Interviewer: The binder covers a patch of strands and adjoining loops on a fibronectin type-III domain of human usherin.

The target sequence is: PPPHLEVQMAPGGFQPTVSLLWTGPLQPNGKVLYYELYRRQIATQPRKSNPVLIYNGSSTSFIDSELLPFTEYEYQVWAVNSAGKAPSSWTWCRTGPA

The starting minibinder, of 82 residues, is: MSYYKVVLFSPVSEDGKYYRLTMILDGEEKEGFVKKSASKDELIDLVESVLEENGYKLVASAVSYDEEKDTIKAHVEIVPLN

This is the structural model for those sequences.
């Protein structure tokens, strides 16, 4: 079973931020060892941006900052255990003004 | 000042072709309808329309899909219209 990722808008000063919260797999094949969080920017036609690893650790939340205003981003989290790793679906957001 | 709301898109029926949008604005439940085949942009357009009808402007949004419930959840930041 995959992890479930939700993206929430977070209050930002002059630079937009995004709050990410996820849950681990409901029925993991063992204990989750850590999570990998990826971000990609939707720069042009519908997809094919290269994802960037922005977080690797045991927490289930992350605040992404210094994002561009009025810009579309997608996020995906992977739960990693001794048997392998499983991805969430990509979750979309569009940041507001600076 | 900004407000943060959750918007739900739920199937009208298991085999139906439409989502029902629901959100709470000023203590009242608001609704809309959109085809399940709608693009992300079309979903957001409906959210903006419902918000504007009720005196709010959409500032920012995030959209996630729940495969188990076949629902879409949107987290939105809104502000009052002038």
């Amino acid at each position: 079973p995959p992890p479930h990722l939700e993206v929430q808008m977070a209050p930002g000063g002059f630079q937009p931020t995004v709050s990410l919260l996820w849950t681990g797999p409901l029925q993991p094949n063992g204990k989750v060892l850590y999570y990998e969080l990826y971000r990609r920017q939707i720069a042009t036609q519908p997809r094919k941006s290269n994802p960037v690893l922005i977080y690797n650790g045991s927490s289930t939340s992350f605040i992404d900052s210094e994002l561009l205003p009025f810009t579309e981003y997608e996020y995906q989290v992977w739960a990693v255990n001794s048997a392998g790793k499983a991805p969430s679906s990509w979750t979309w957001c569009r940041t507001g003004p600076a | 000042m900004s407000y943060y709301k959750v918007v739900l898109f739920s199937p009208v029926s298991e085999d139906g072709k439409y989502y029902r949008l629901t959100m709470i604005l000023d203590g009242e439940e608001k609704e809309g309808f959109v085809k399940k085949s709608a693009s992300k942009d079309e979903l957001i357009d409906l959210v903006e329309s419902v918000l504007e009808e009720n005196g709010y402007k959409l500032v920012a949004s995030a959209v996630s899909y729940d495969e188990e419930k076949d629902t879409i959840k949107a987290h939105v930041e809104i502000v009052p219209l002038n």

How do they meet?

Designer: Every structure and outcome here is a computed prediction, with nothing measured. The binder's fourth strand pairs backbone to backbone with target Trp92 and Arg94, and its helix rests against Trp92. Other binder side chains cover the target from Glu6 to Met9. Each candidate is compared with the baseline, the best design so far.

Interviewer: True or false: p.Lys40Arg/p.His75Gln binds less tightly than the start.

Designer: True, by prediction. In the start, binder Lys40 on the helix touches target Trp92, while binder His75 on the fifth strand hydrogen-bonds to target Glu6 and lies against Gln8. The candidate has no reliable placement, and neither mutation can be blamed alone.

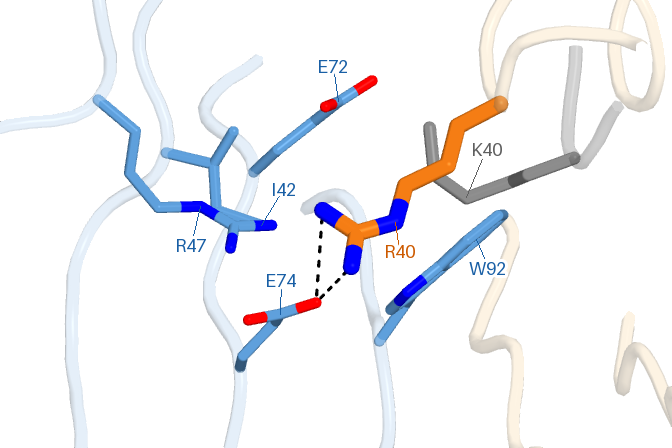
The p.Lys40Arg site, old side chain gray and new orange, with target residues including Glu74 and Trp92 in blue. Dashes in these pictures mark polar contacts in a single prediction; a bond that most other predictions lack is treated as absent in the text.

Interviewer: How would you describe the impact of p.Glu48Gln?

Designer: Negative, the prediction suggests. This helix position loses its charge, but it has no consistent target contact and the candidate's binding geometry is uncertain, so contacts don't explain the decline.

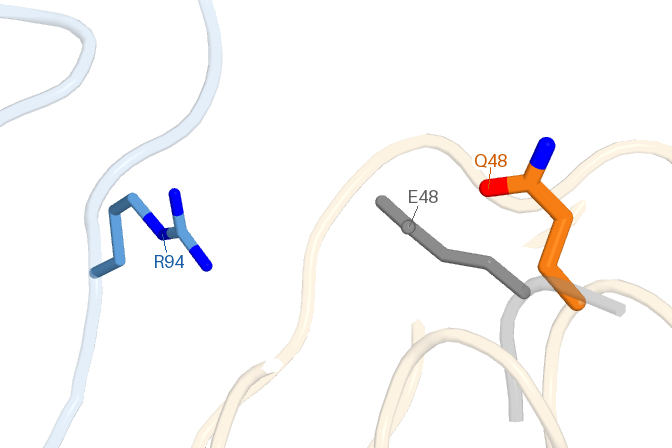
The p.Glu48Gln site with target Arg94.

Interviewer: How does p.Ser61Arg stack up against the baseline?

Designer: Behind it in predicted binding. Binder Ser61 pairs with the backbone of target Arg94. A long, positive side chain may sit poorly beside that arginine, though no dependable model of the complex confirms this.

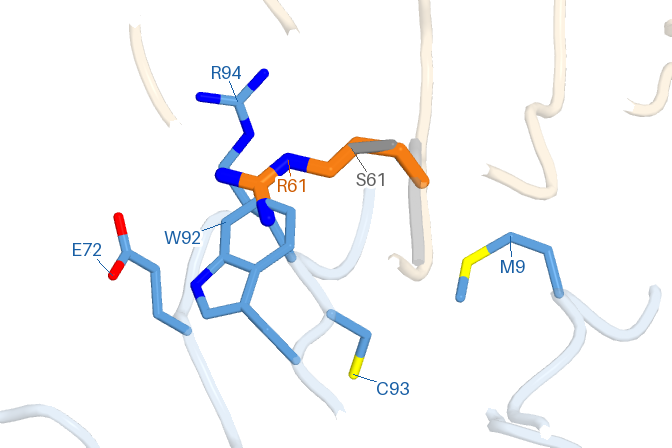
The p.Ser61Arg candidate overlaid on the baseline's pose, with target Trp92 and Arg94.

Interviewer: Would p.Lys40Arg/p.Val63Tyr disrupt binding?

Designer: No, it enhances predicted binding and becomes the baseline. Binder Arg40 still touches target Trp92 and adds packing and a salt bridge with Glu74. On the fourth strand, Tyr63 keeps valine's backbone bond and packing with Trp92, now offering an aromatic ring. Binder Leu43 replaces Ile44 against Trp92, and binder Ser64 gains contact with target Glu6 and the Val7 backbone. The credit belongs to the pair.

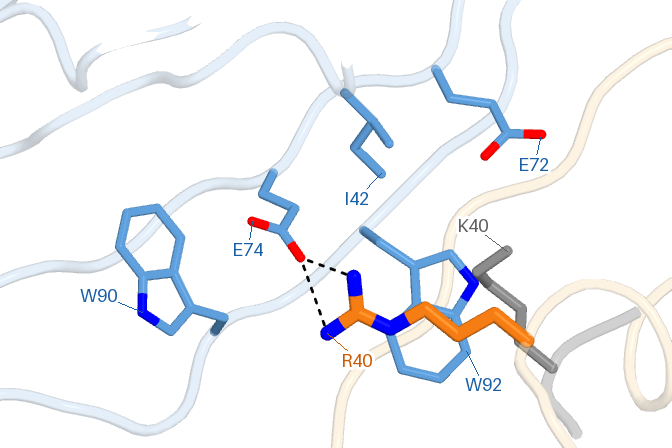
The p.Lys40Arg site with target Glu72, Glu74 and Trp92.

Interviewer: Would p.Tyr65Pro count as affinity-maturing?

Designer: Yes, computed affinity rises, and the mutation is carried forward. Tyr65, on the binder's fourth strand, only grazes target His4 and Ser89, whereas proline settles against Thr91 and may stiffen the backbone. That apparently outweighs the lost packing of binder Arg40 on target Glu74 and binder Ile72 on target Trp92.

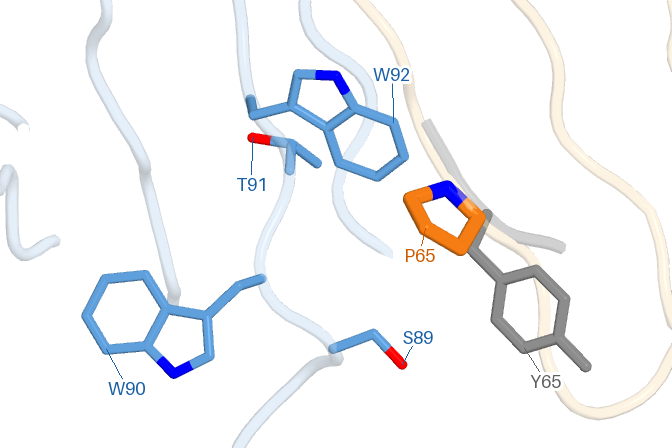
The p.Tyr65Pro site with target Ser89 and Thr91.

Interviewer: True or false: p.Glu68Lys weakens binding.

Designer: False; predicted binding is roughly equal, so the baseline stays. In this binder loop, glutamate skims target Pro1 and Pro2, and lysine skims Leu26, probably too lightly for charge to matter. Binder Ile72 regains target Trp92 without evident benefit.

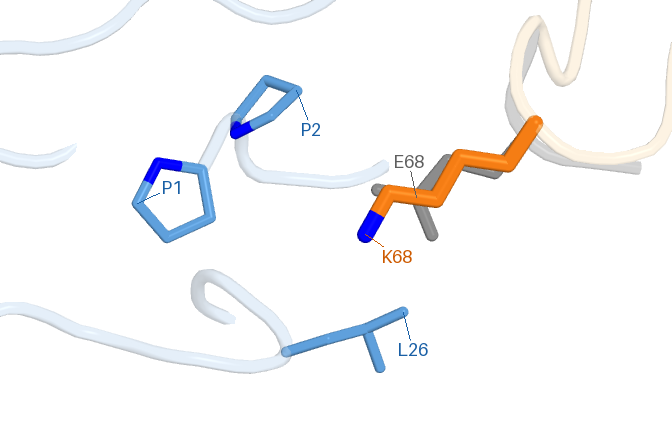
The p.Glu68Lys site with target Pro1, Pro2 and Leu26.

Interviewer: What impact does p.Glu67Asp have?

Designer: Most likely negligible, as modelled, and it isn't kept. The shorter acid still reaches from the binder's loop to hydrogen-bond with target Ser89.

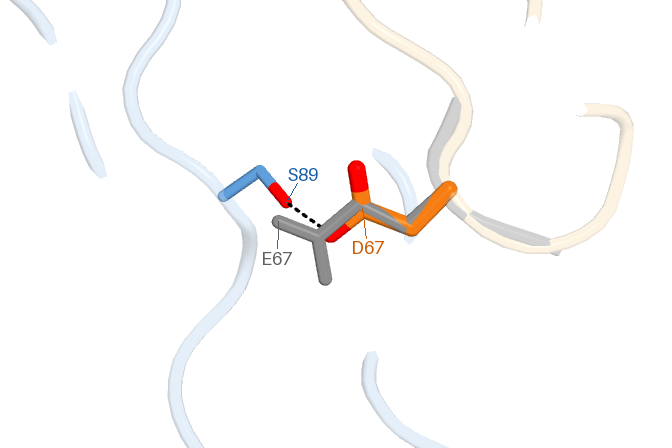
The p.Glu67Asp site with target Ser89.

Interviewer: How does p.His75Tyr compare with the baseline?

Designer: Roughly level in predicted binding, so histidine stays. Both polar rings hydrogen-bond to target Glu6 and lie against Gln8, apparently doing the same job.

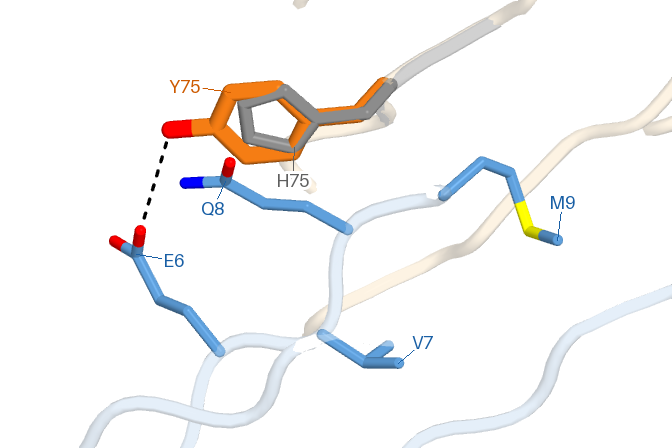
The p.His75Tyr site with target Glu6 and Gln8.

Interviewer: Would p.Glu67Asn/p.Lys73Leu disrupt binding?

Designer: No, modelled binding looks undisturbed, and the baseline stands. Binder Asn67 keeps the hydrogen bond to target Ser89. On the fifth strand, Leu73 loses lysine's salt bridge to target Glu6 but still packs there, suggesting that the bridge is dispensable in this pairing.

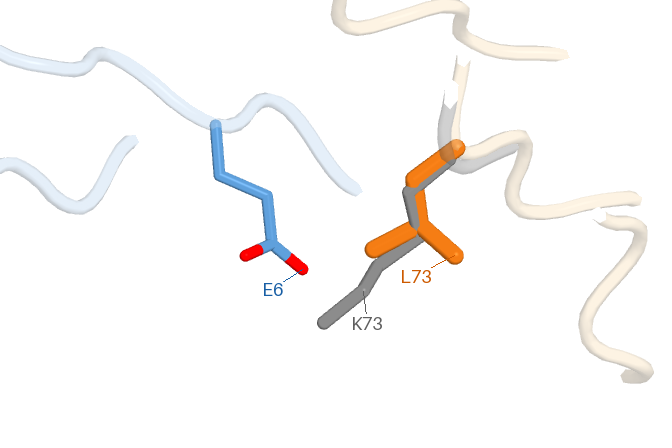
The p.Lys73Leu site with target Glu6.

Interviewer: Would p.Tyr63Phe mature affinity?

Designer: No, predicted affinity stays flat, and tyrosine remains. Phenylalanine preserves the backbone bond and packing with target Trp92, so the hydroxyl seems to add little in this baseline.

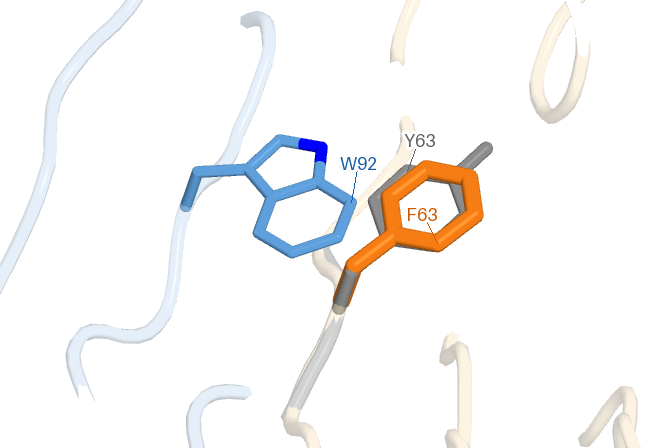
The p.Tyr63Phe site with target Trp92.

Interviewer: True or false: p.Val59Asn/p.Ala60Glu binds less tightly than the baseline.

Designer: True, and the predicted loss is large. On the binder's fourth strand, Val59 rests on target Pro97, and Ala60 on target Met9 and Thr95. Polar and charged replacements plausibly spoil this close, largely nonpolar fit, but the candidate cannot be placed reliably and the two effects aren't separable.

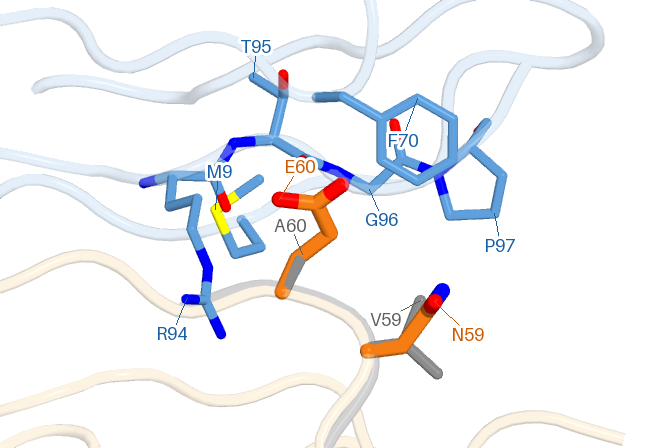
The p.Val59Asn/p.Ala60Glu candidate overlaid on the baseline's pose, with target Met9, Thr95 and Pro97.

Interviewer: How would you describe the effect of p.Arg40Tyr?

Designer: Negligible, by prediction, so arginine stays. Tyrosine trades the salt bridge with target Glu74 for a hydrogen bond and lies against target Ile42, Glu74 and Trp92, while binder Ile72 also meets Trp92. Broader packing may offset the lost charge.

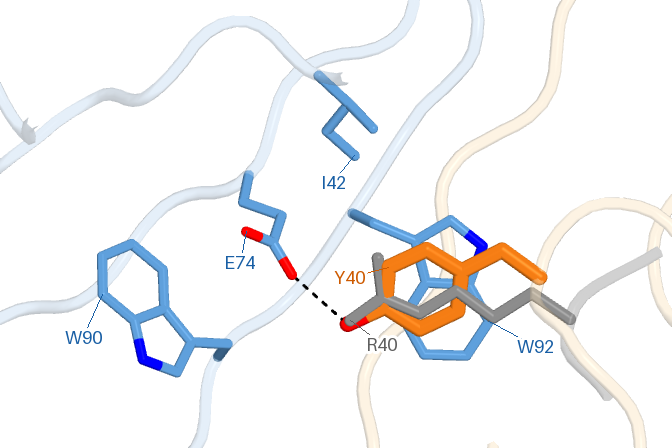
The p.Arg40Tyr site with target Ile42, Glu74 and Trp92.

Interviewer: How does p.Ile44Val stack up?

Designer: Ahead in predicted binding, making it the new baseline. Isoleucine on the helix only brushes target Arg94, while the smaller valine nestles against both Trp92 and Arg94. Binder Arg40 adds a salt bridge to target Glu72 and packing on Glu74, and binder Asp41 escapes the like charge of Glu72. Binder Leu43 leaves Trp92, but the helix seems better seated overall.

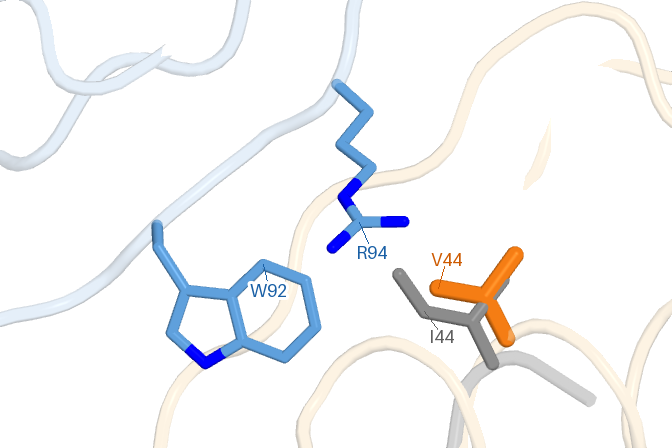
The p.Ile44Val site with target Trp92 and Arg94.

Interviewer: Would p.His75Asn disrupt binding?

Designer: Yes, predicted binding weakens, so it is dropped. Asparagine keeps the contacts with target Glu6 and Gln8 and even adds a hydrogen bond to the Val7 backbone, so local contacts don't explain it. Losing the ring may matter, as may the lost packing of binder Arg40 on target Glu74.

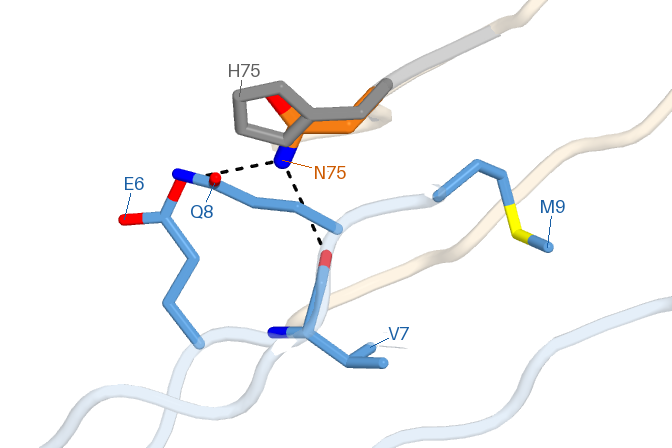
The p.His75Asn site with target Glu6, Val7 and Gln8.

Interviewer: With Val44 in place, would p.Tyr63Phe mature affinity?

Designer: No, here it erodes computed affinity, and tyrosine stays. The contacts with target Trp92 persist, but binder Arg40 loses its bridge to target Glu72, binder Asp41 again approaches that acid, and binder Pro65 leaves target Thr91. The hydroxyl's value seems to depend on how the surrounding interface sits.

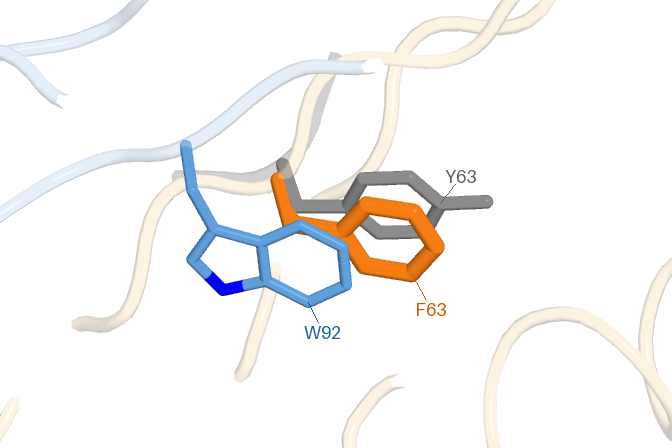
The p.Tyr63Phe site with target Trp92.

Interviewer: True or false: p.Ser61Ile/p.Lys73Tyr loosens binding.

Designer: True, as predicted, so neither is kept. Binder Ile61 retains the backbone bond to target Arg94 and adds packing on Trp92, but binder Tyr73 hardly reaches target Glu6, losing the salt bridge. Target Arg94 gains a bridge to binder Glu48 while losing binder Asp41 and Val44, and binder Arg40 stops packing on target Glu74. Either mutation could be responsible.

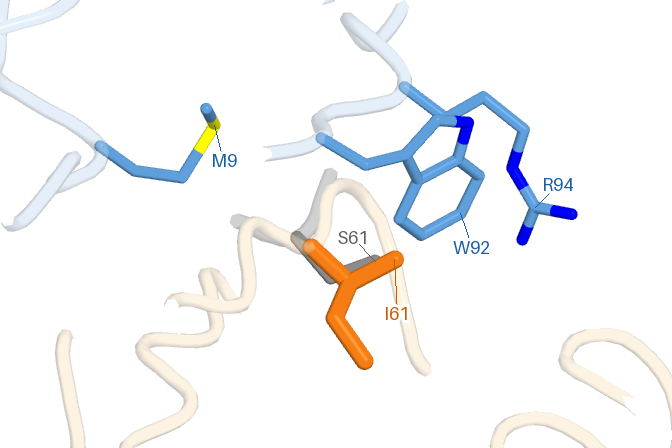
The p.Ser61Ile site with target Met9, Trp92 and Arg94.

Interviewer: Which design comes out best?

Designer: The one carrying p.Lys40Arg/p.Ile44Val/p.Val63Tyr/p.Tyr65Pro, predicted to bind far better than the start, with a confidently modelled interface.

Its sequence is: MSYYKVVLFSPVSEDGKYYRLTMILDGEEKEGFVKKSASRDELVDLVESVLEENGYKLVASAYSPDEEKDTIKAHVEIVPLN

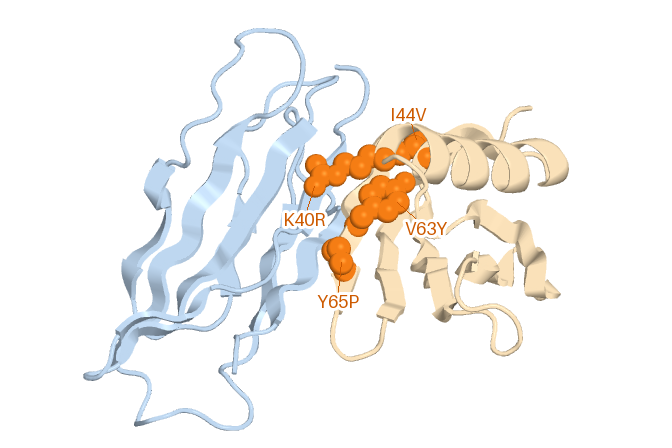
The final complex, target pale blue and binder pale orange, with side chains that differ from the start as orange spheres.

Interviewer: What does this target want from a binder?

Designer: The predictions favor a strand that pairs with target Arg94 and Trp92 through binder Ser61 and Tyr63. Along it, they favor compact nonpolar residues at 59, 60 and 62 against the target's Met9 and Pro97 region, and proline at 65 against target Thr91.

On the binder's helix, they favor valine at 44, and arginine at 40 to reach target Trp92 and Glu74, with tyrosine comparable in the Ile44 background. Binder position 75 does best with a polar ring facing target Glu6, while loop positions 67 and 68 look tolerant.

They argue against arginine at 61, glutamine at 48, asparagine at 75, polar replacements at 59 and 60 together, and isoleucine at 61 combined with tyrosine at 73. Once Val44 is present, they also favor keeping the hydroxyl of Tyr63.